Designing a minibinder against a fungal cerato-platanin

The target is a cerato-platanin from the Polyporales, a member of a family of small secreted fungal proteins. The sequence used may cover just one domain.

Target sequence: MHFSIGLRTAALLAALPASLAAQYHLSVSYDSVYDNYDSSVNTVACSSKLRSMGFDTLGSIPTFPNIGGAMLVSKSGSDNCGTCWKLEYNNRTVAVLVIDSTDDGFNISKDAYIKLDSMSTGRLEASATEVSVSDCGL

The binder is a 70-residue miniprotein with two helices joined by a loop.

Starting binder: NEELEKLIKELEELIKEYEEIMELLMKYFKEAMSAKDQEGLDANRQETKAVMEEFEAEYQELVKQIEAAQ

Computed backbone of the complex, before any changes:
């Protein structure tokens, strides 16, 4: 009737990994300005962070075009600049690098957006979890 | 083993406390978002990160002690 200590320990250790990360529920929209390979990083709020990492165009970012703006970026010096976020909608996911501000949720490249919803002209509600920058090629 | 059982109970309590705190933080996040309260969003984000970091440190310490007690 009672589970052994070894079985309880294994279950606890197995259940804990990334599933305990903070999961936000936010809107996601798209903007094709983030699909422009040659666009200067000076056009986005996180330009100083991106230049410090050695990037001068959006296309030079390793995870391009999986990039976008987030409402969590309040200003150009935000600590949220250069963070990587996994967005999930209907069991589809995309990891995007935060390079810009936006008024609500996330506003990502069209190419990144269609990985979540291949037929949308609107806005969707997704879950968002911060992940390692390595998931964004860094 | 009495020490092992104590450590496992401490881990279970830690996880439960963390889940309760995170639930409140997500509730407050939604409230700040609805109110367009940027200062509230920034504060919530910082507190969420602090709670996650504190939990990770406490979790890793308990796991080390459990492994040593096995």
């Amino acid at each position: 009737m009672h589970f052994s200590i070894g079985l309880r320990t294994a279950a606890l250790l197995a259940a804990l990994p990334a599933s305990l990360a903070a999961q936000y529920h936010l809107s996601v929209s798209y903007d094709s300005v983030y699909d422009n390979y040659d666009s200067s990083v000076n056009t986005v709020a996180c330009s100083s962070k991106l230049r410090s990492m050695g990037f001068d165009t959006l296309g030079s970012i390793p995870t391009f075009p999986n990039i976008g703006g987030a409402m969590l970026v309040s200003k150009s010096g935000s600590d949220n600049c250069g963070t990587c976020w996994k967005l999930e909608y209907n069991n589809r996911t995309v990891a995007v690098l935060v390079i810009d501000s936006t008024d609500d949720g996330f506003n990502i490249s069209k190419d990144a957006y269609i990985k979540l919803d291949s037929m949308s002209t609107g806005r969707l509600e997704a879950s968002a979890t911060e992940v390692s920058v390595s998931d964004c090629g860094l | 083993n009495e020490e092992l059982e104590k450590l496992i109970k401490e881990l279970e309590e830690l996880i439960k406390e963390y889940e309760e705190i995170m639930e409140l933080l997500m509730k407050y996040f939604k409230e700040a978002m609805s109110a367009k309260d940027q200062e509230g969003l920034d504060a919530n984000r910082q507190e969420t990160k602090a709670v996650m970091e504190e939990f990770e440190a406490e979790y890793q310490e308990l796991v080390k002690q459990i492994e040593a007690a096995q």

The site runs from a largely hydrophobic helix near the target's N-terminus (I5 to L20), across a strand carrying Y24 and L26, to loops around M71, S74 and D104, with W85 and E130 alongside. All structures and binding outcomes here are computed predictions, with no experimental affinity data behind them.

Each candidate is made from the incumbent, the best design so far, and compared with it. Swaps always refer to the binder.

1. What does L41M, in helix 2, do to binding? Prediction: it is beneficial. Binder L41 only grazes target M71, whereas methionine settles against it, plausibly because the longer, flexible side chain has better reach. Elsewhere, binder M26 gains contact with target A22, while binder F29 and V63 lose target L26 and L13, respectively. L41M joins the incumbent.

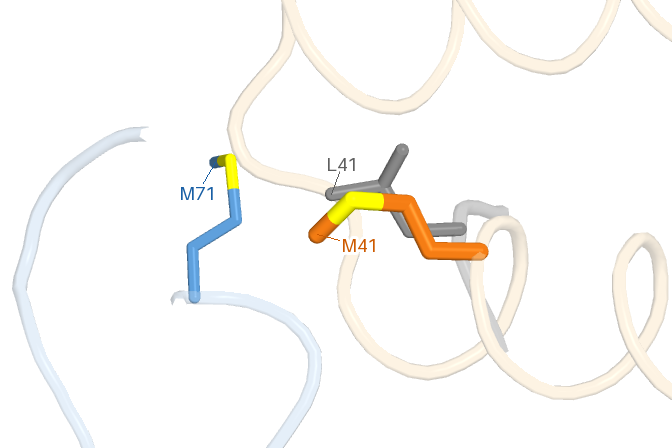
L41M beside target M71, with the old side chain in gray, the new one in orange and target residues in blue. Here and below, any dashes link polar atoms that lie close in one sampled model; a bond that most other predictions lack is treated as absent in the text.

2. How does M26V fare in helix 1? Prediction: binding is weaker. Both methionine and valine rest against target A22 and Y24, and binder L11 even picks up target L12, so the contacts do not explain the decline. The incumbent keeps M26.

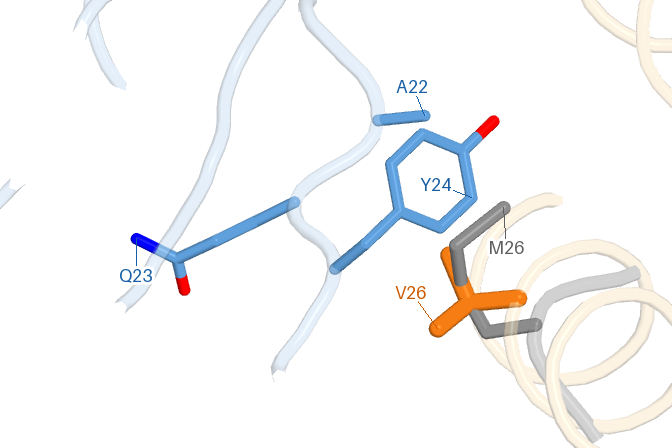
M26V with target A22, Q23 and Y24.

3. What about F29Y+K49E, a swap in each helix? Prediction: the pair is strongly deleterious. Binder F29 normally lies against target Y24 and L72, and binder K49 sits at the fringe of target E130, but this candidate cannot be placed reliably on the target. A hydroxyl may be hard to bury in that hydrophobic patch, or the new glutamate may repel E130. Neither swap is isolated, and both are dropped.

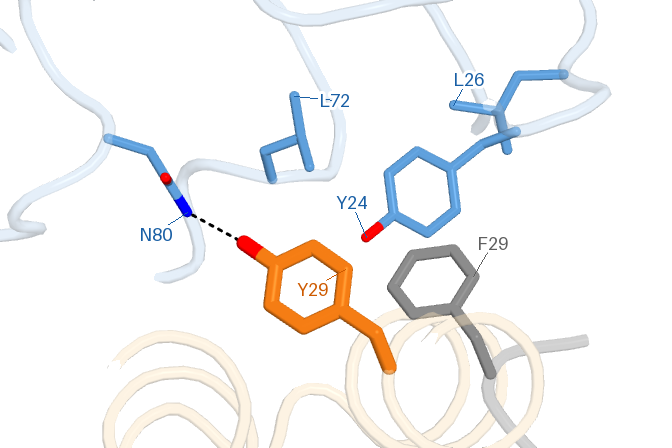
F29Y with target Y24, L26, L72 and N80.

4. Where does M33V+A69Q rank? Prediction: far lower than the incumbent. Binder M33, in helix 1, spans target L26 and M71; the shorter valine reaches only M71, and the binder shifts on the target. Position 69, at the end of helix 2, makes no lasting contact in either form. Lost reach at 33 is the likelier cause, though A69Q could contribute. Neither is kept.

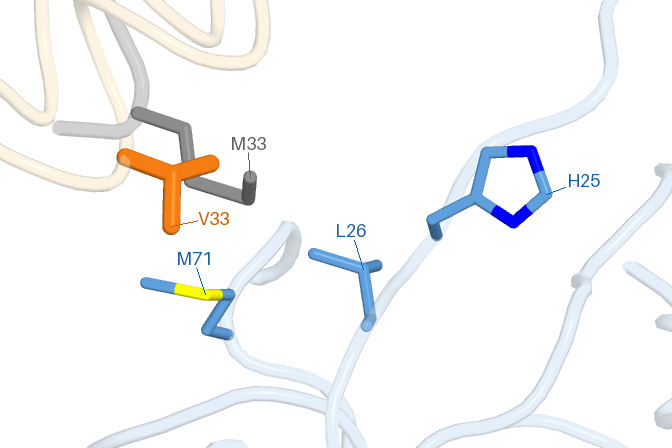
M33V with target H25, L26 and M71.

5. What happens with L11V+F55V? Prediction: the modelled interaction gets weaker. In helix 1, L11 brushes target L13, while its replacement leans on target L12. In helix 2, position 55 meets target L20 before and after. No substantial contact disappears, although two smaller side chains may fill the space against the target helix, or between the binder's own helices, less well. The incumbent stands.

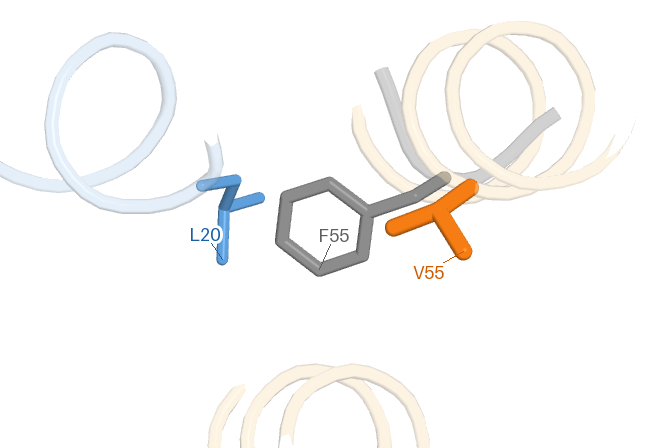
F55V beside target L20.

6. How do I8Q+M33L, both in helix 1, compare? Prediction: they weaken binding. Binder position 8 gives up a faint touch on target T9, and leucine at 33, like valine, holds target M71 but loses L26. The binder moves, its R45 gaining a hydrogen bond to target Y24 and its K36 losing a salt bridge to target D104. The pattern suggests that branched aliphatic residues suit 33 poorly, though neither is tested alone. The candidate is set aside.

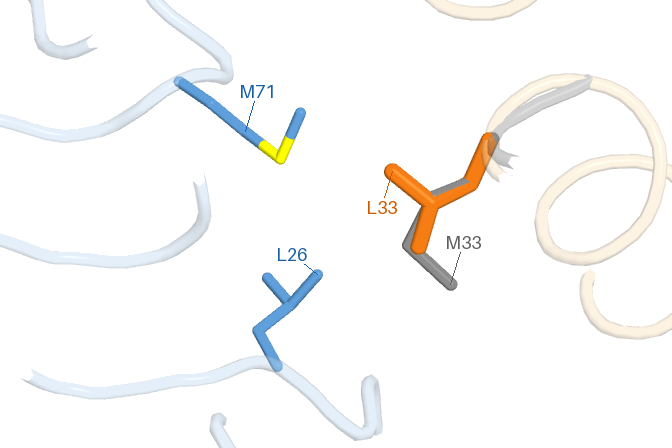
M33L with target L26 and M71, the old binder overlaid on the new pose.

7. What follows from K36N+R45I, in the loop and helix 2? Prediction: binding is weaker. Binder K36 hydrogen-bonds to the backbone of target D103 and forms a salt bridge with D104; the short, neutral asparagine does neither. Binder R45 lies against target L72 and W85, hydrogen-bonds to N80 and pairs with E130, while isoleucine offers only nonpolar contact with Y24 and L72. Binder Y59 also loses target L13. The lost polar links are a plausible cause, and both swaps are discarded.

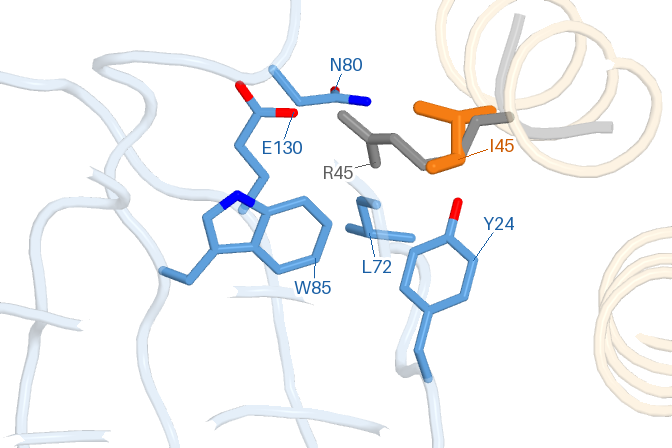
R45I with target Y24, L72, N80, W85 and E130.

8. And K36A+R45W, at the same positions? Prediction: this candidate ranks far lower. No dependable bound arrangement emerges, so new contacts cannot be read. Alanine cannot replace the lysine's bonds to target D103 and D104, and tryptophan may be too bulky for the space beside target L72 and W85. The incumbent is unchanged.

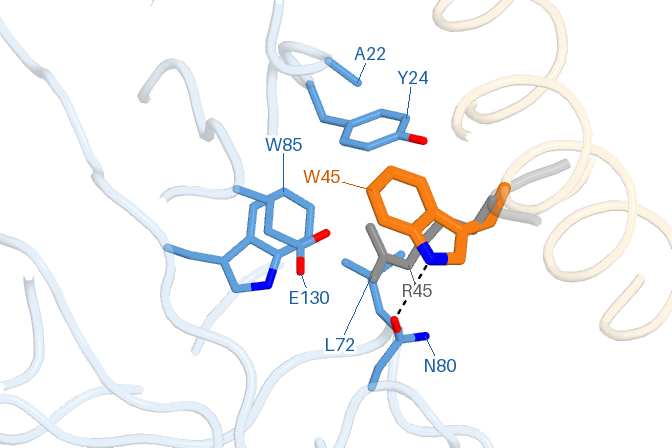
R45W with target A22, Y24, L72, N80, W85 and E130.

9. What does K36E do on its own? Prediction: it is strongly deleterious. The binder no longer finds a well-defined position on the target. A negative charge replaces a positive one facing target D103 and D104, so attraction probably turns into repulsion. This single swap shows that the prediction is sensitive to position 36, and the lysine stays.

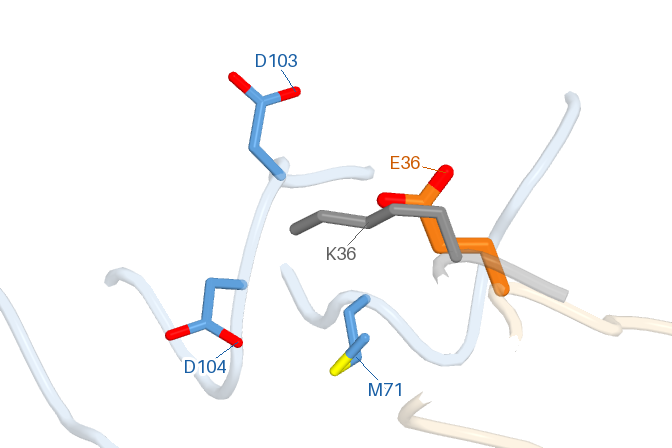
K36E with target M71, D103 and D104.

10. How does E19A+R45K turn out? Prediction: it weakens binding. Position 19 in helix 1 has no persistent target contact either way. Lysine at 45 preserves the links to target N80, W85 and E130 but misses L72. The binder also shifts, and its Q38 loses a hydrogen bond to the backbone of target M71. Charge alone seems insufficient at 45, where arginine's flat end may fit better, although E19A could matter too. Neither swap is retained.

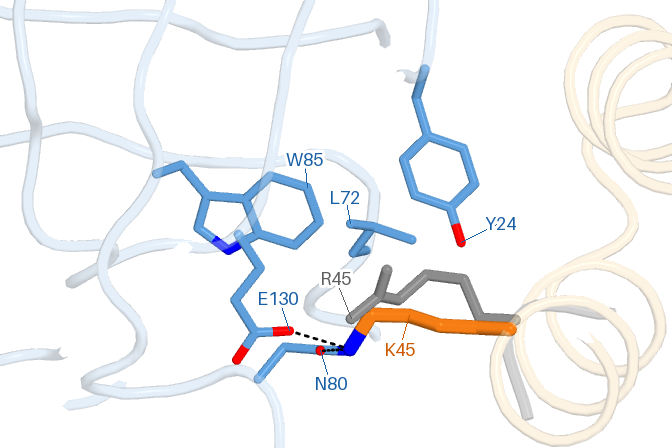
R45K with target Y24, L72, N80, W85 and E130.

11. What is the effect of Q38R+D42E, a turn apart in helix 2? Prediction: the modelled interaction gets stronger. Binder Q38 touches target S74 and hydrogen-bonds to the backbone of M71. Arginine keeps these, rests against M71 and adds backbone bonds to V73 and T102. Binder D42 only skims target L72 and S74, whereas glutamate sits against both and hydrogen-bonds to S74 (backbone and side chain), S78 and N80. Nearby, binder R45 trades target N80 for Y24 and binder Q46 bonds to target D79, while binder M26 loses target A22. Longer polar side chains appear to reach the loops better. The swaps share the credit and enter the incumbent together.

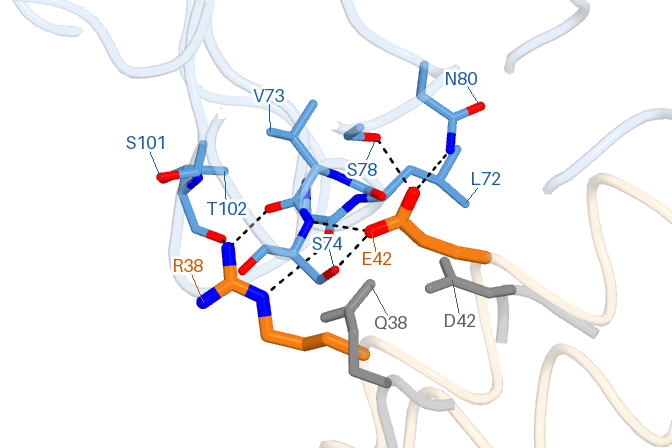
Q38R+D42E with target M71, L72, V73, S74, S78, N80, S101 and T102.

12. Where does Y59F+I66H, late in helix 2, land? Prediction: binding is much weaker. Binder Y59 covers target L13 and L16, but phenylalanine retains only L13, and position 66 loses its glancing contact with target T9. The binder shifts: its R45 regains target N80, but its R38 no longer rests on target M71, and its E42 loses target L72 and the S74 backbone. A change at this end may unsettle the distant loop contacts, though it is unclear which swap is responsible. Both are dropped.

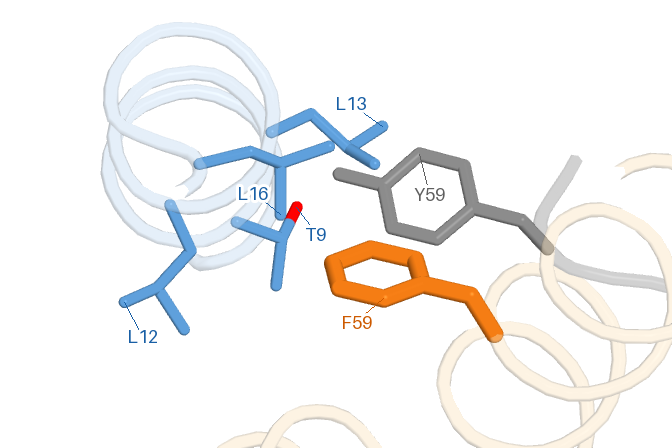
Y59F with target T9, L12, L13 and L16.

13. What does L4D do at the start of helix 1? Prediction: it is neutral. Leucine rests on target I5, and aspartate hardly reaches it. Since the rank stays about the same, this peripheral hydrophobic contact seems to contribute little. The incumbent keeps L4.

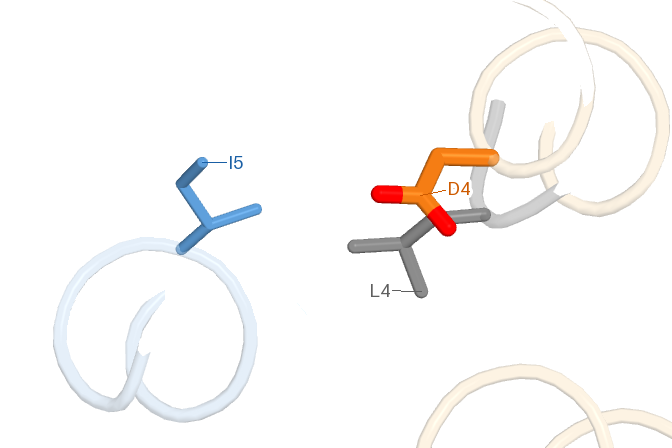
L4D beside target I5.

14. How does M33Y+R45H compare? Prediction: it ranks higher. Tyrosine at 33 keeps both target L26 and M71, adding hydrogen bonds to the S27 backbone and to D104. Histidine at 45 preserves contact with target Y24, L72 and W85 and the hydrogen bond to Y24, while a hydrogen bond to E130 replaces the salt bridge. Binder M26, F29 and K36 gain target A22, L26 and M71, respectively, though binder E42 loses its N80 bond and its packing against target L72 and S74. Rings with polar groups seem to suit these mixed surfaces, but their separate contributions are unknown. Both are carried forward.

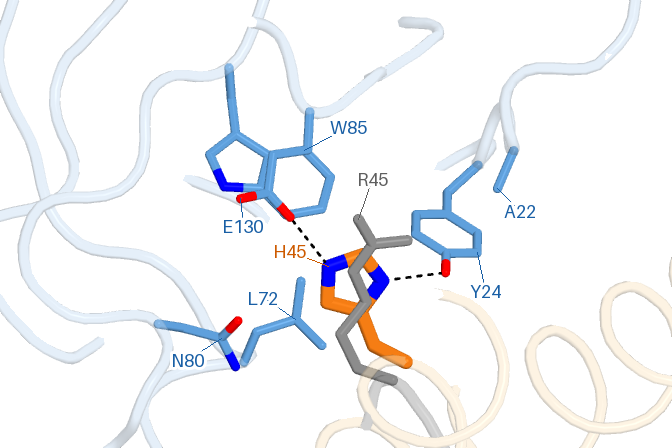
R45H with target A22, Y24, L72, N80, W85 and E130.

15. What does M26V do in this incumbent? Prediction: it is neutral here. Valine holds target A22 but lets go of Y24, while binder Y33 gains packing against target D104. The same swap was predicted to weaken binding earlier, so its cost appears to depend on the surrounding interface. M26 remains.

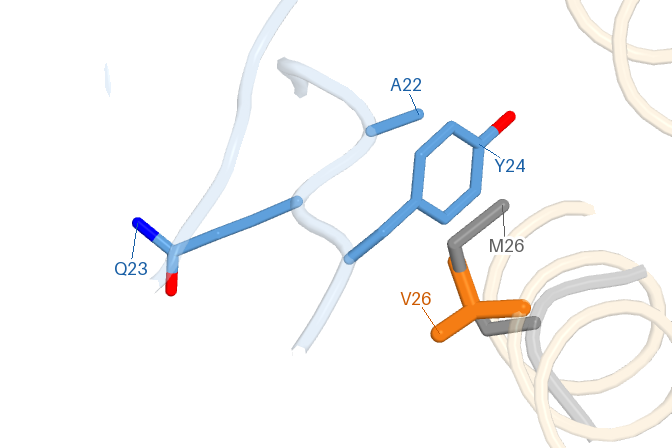
M26V with target A22, Q23 and Y24.

16. What comes of K9D+M52Q, one in each helix? Prediction: binding is about the same. Binder K9 has no regular partner, whereas aspartate forms a salt bridge with target R8, which binder I8 now touches too. Position 52 remains at the margin of target L20, A21 and A22. An exposed salt bridge may earn little because water competes for both charges, or the swaps may offset each other. The incumbent holds.

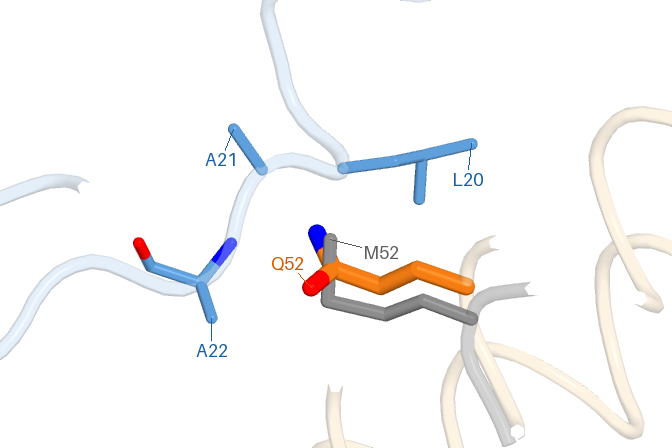
M52Q with target L20, A21 and A22.

17. How does E19Q+E23A fare in helix 1? Prediction: the rank is essentially unchanged. Glutamine at 19 turns a light touch on target L20 into a firmer one, and position 23 has no sustained target contact before or after. These positions seem peripheral, and neither swap is adopted.

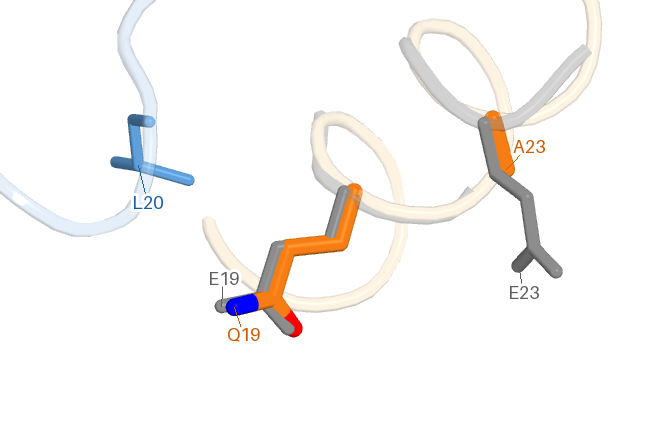
E19Q+E23A near target L20.

The best design overall is candidate 14, which carries M33Y+Q38R+L41M+D42E+R45H. Its predicted binding is much stronger than that of the starting binder, and its interface is modelled with confidence.

Final binder: NEELEKLIKELEELIKEYEEIMELLMKYFKEAYSAKDREGMEANHQETKAVMEEFEAEYQELVKQIEAAQ

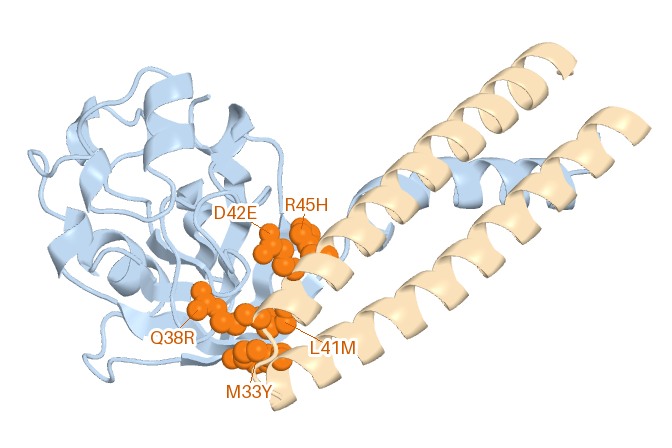
The final complex, with the target in pale blue, the binder in pale orange and side chains that differ from the start as orange spheres.

What does this target want from a binder? Along its N-terminal helix, the predictions favor hydrophobic cover of target L13, L16 and L20, supplied by binder I15, Y18, F55, Y59 and V63. In the middle, binder M26 and F29 cover target Y24, and methionine at 41 reaches target M71.

Around the loops, the predictions favor side chains that combine reach with polar bonding: tyrosine at 33 spanning target L26, M71 and D104, lysine at 36 facing D104, arginine at 38 bonding to the loop backbones, and glutamate at 42 engaging S74 and S78. At 45 they favor a flat, polar group, histidine in the best design, that fits against target L72 and W85 while bonding to E130.

The clearest thing to avoid is a negative charge at binder position 36. Evidence from paired swaps also argues against valine or leucine at 33, against isoleucine, tryptophan or lysine at 45, and against the combinations F29Y+K49E, L11V+F55V and Y59F+I66H. The swaps tried at binder positions 4, 9, 23 and 52 leave predicted binding about where it was, which points to the stretch from 33 to 45 as the place where the predictions most reward a better fit.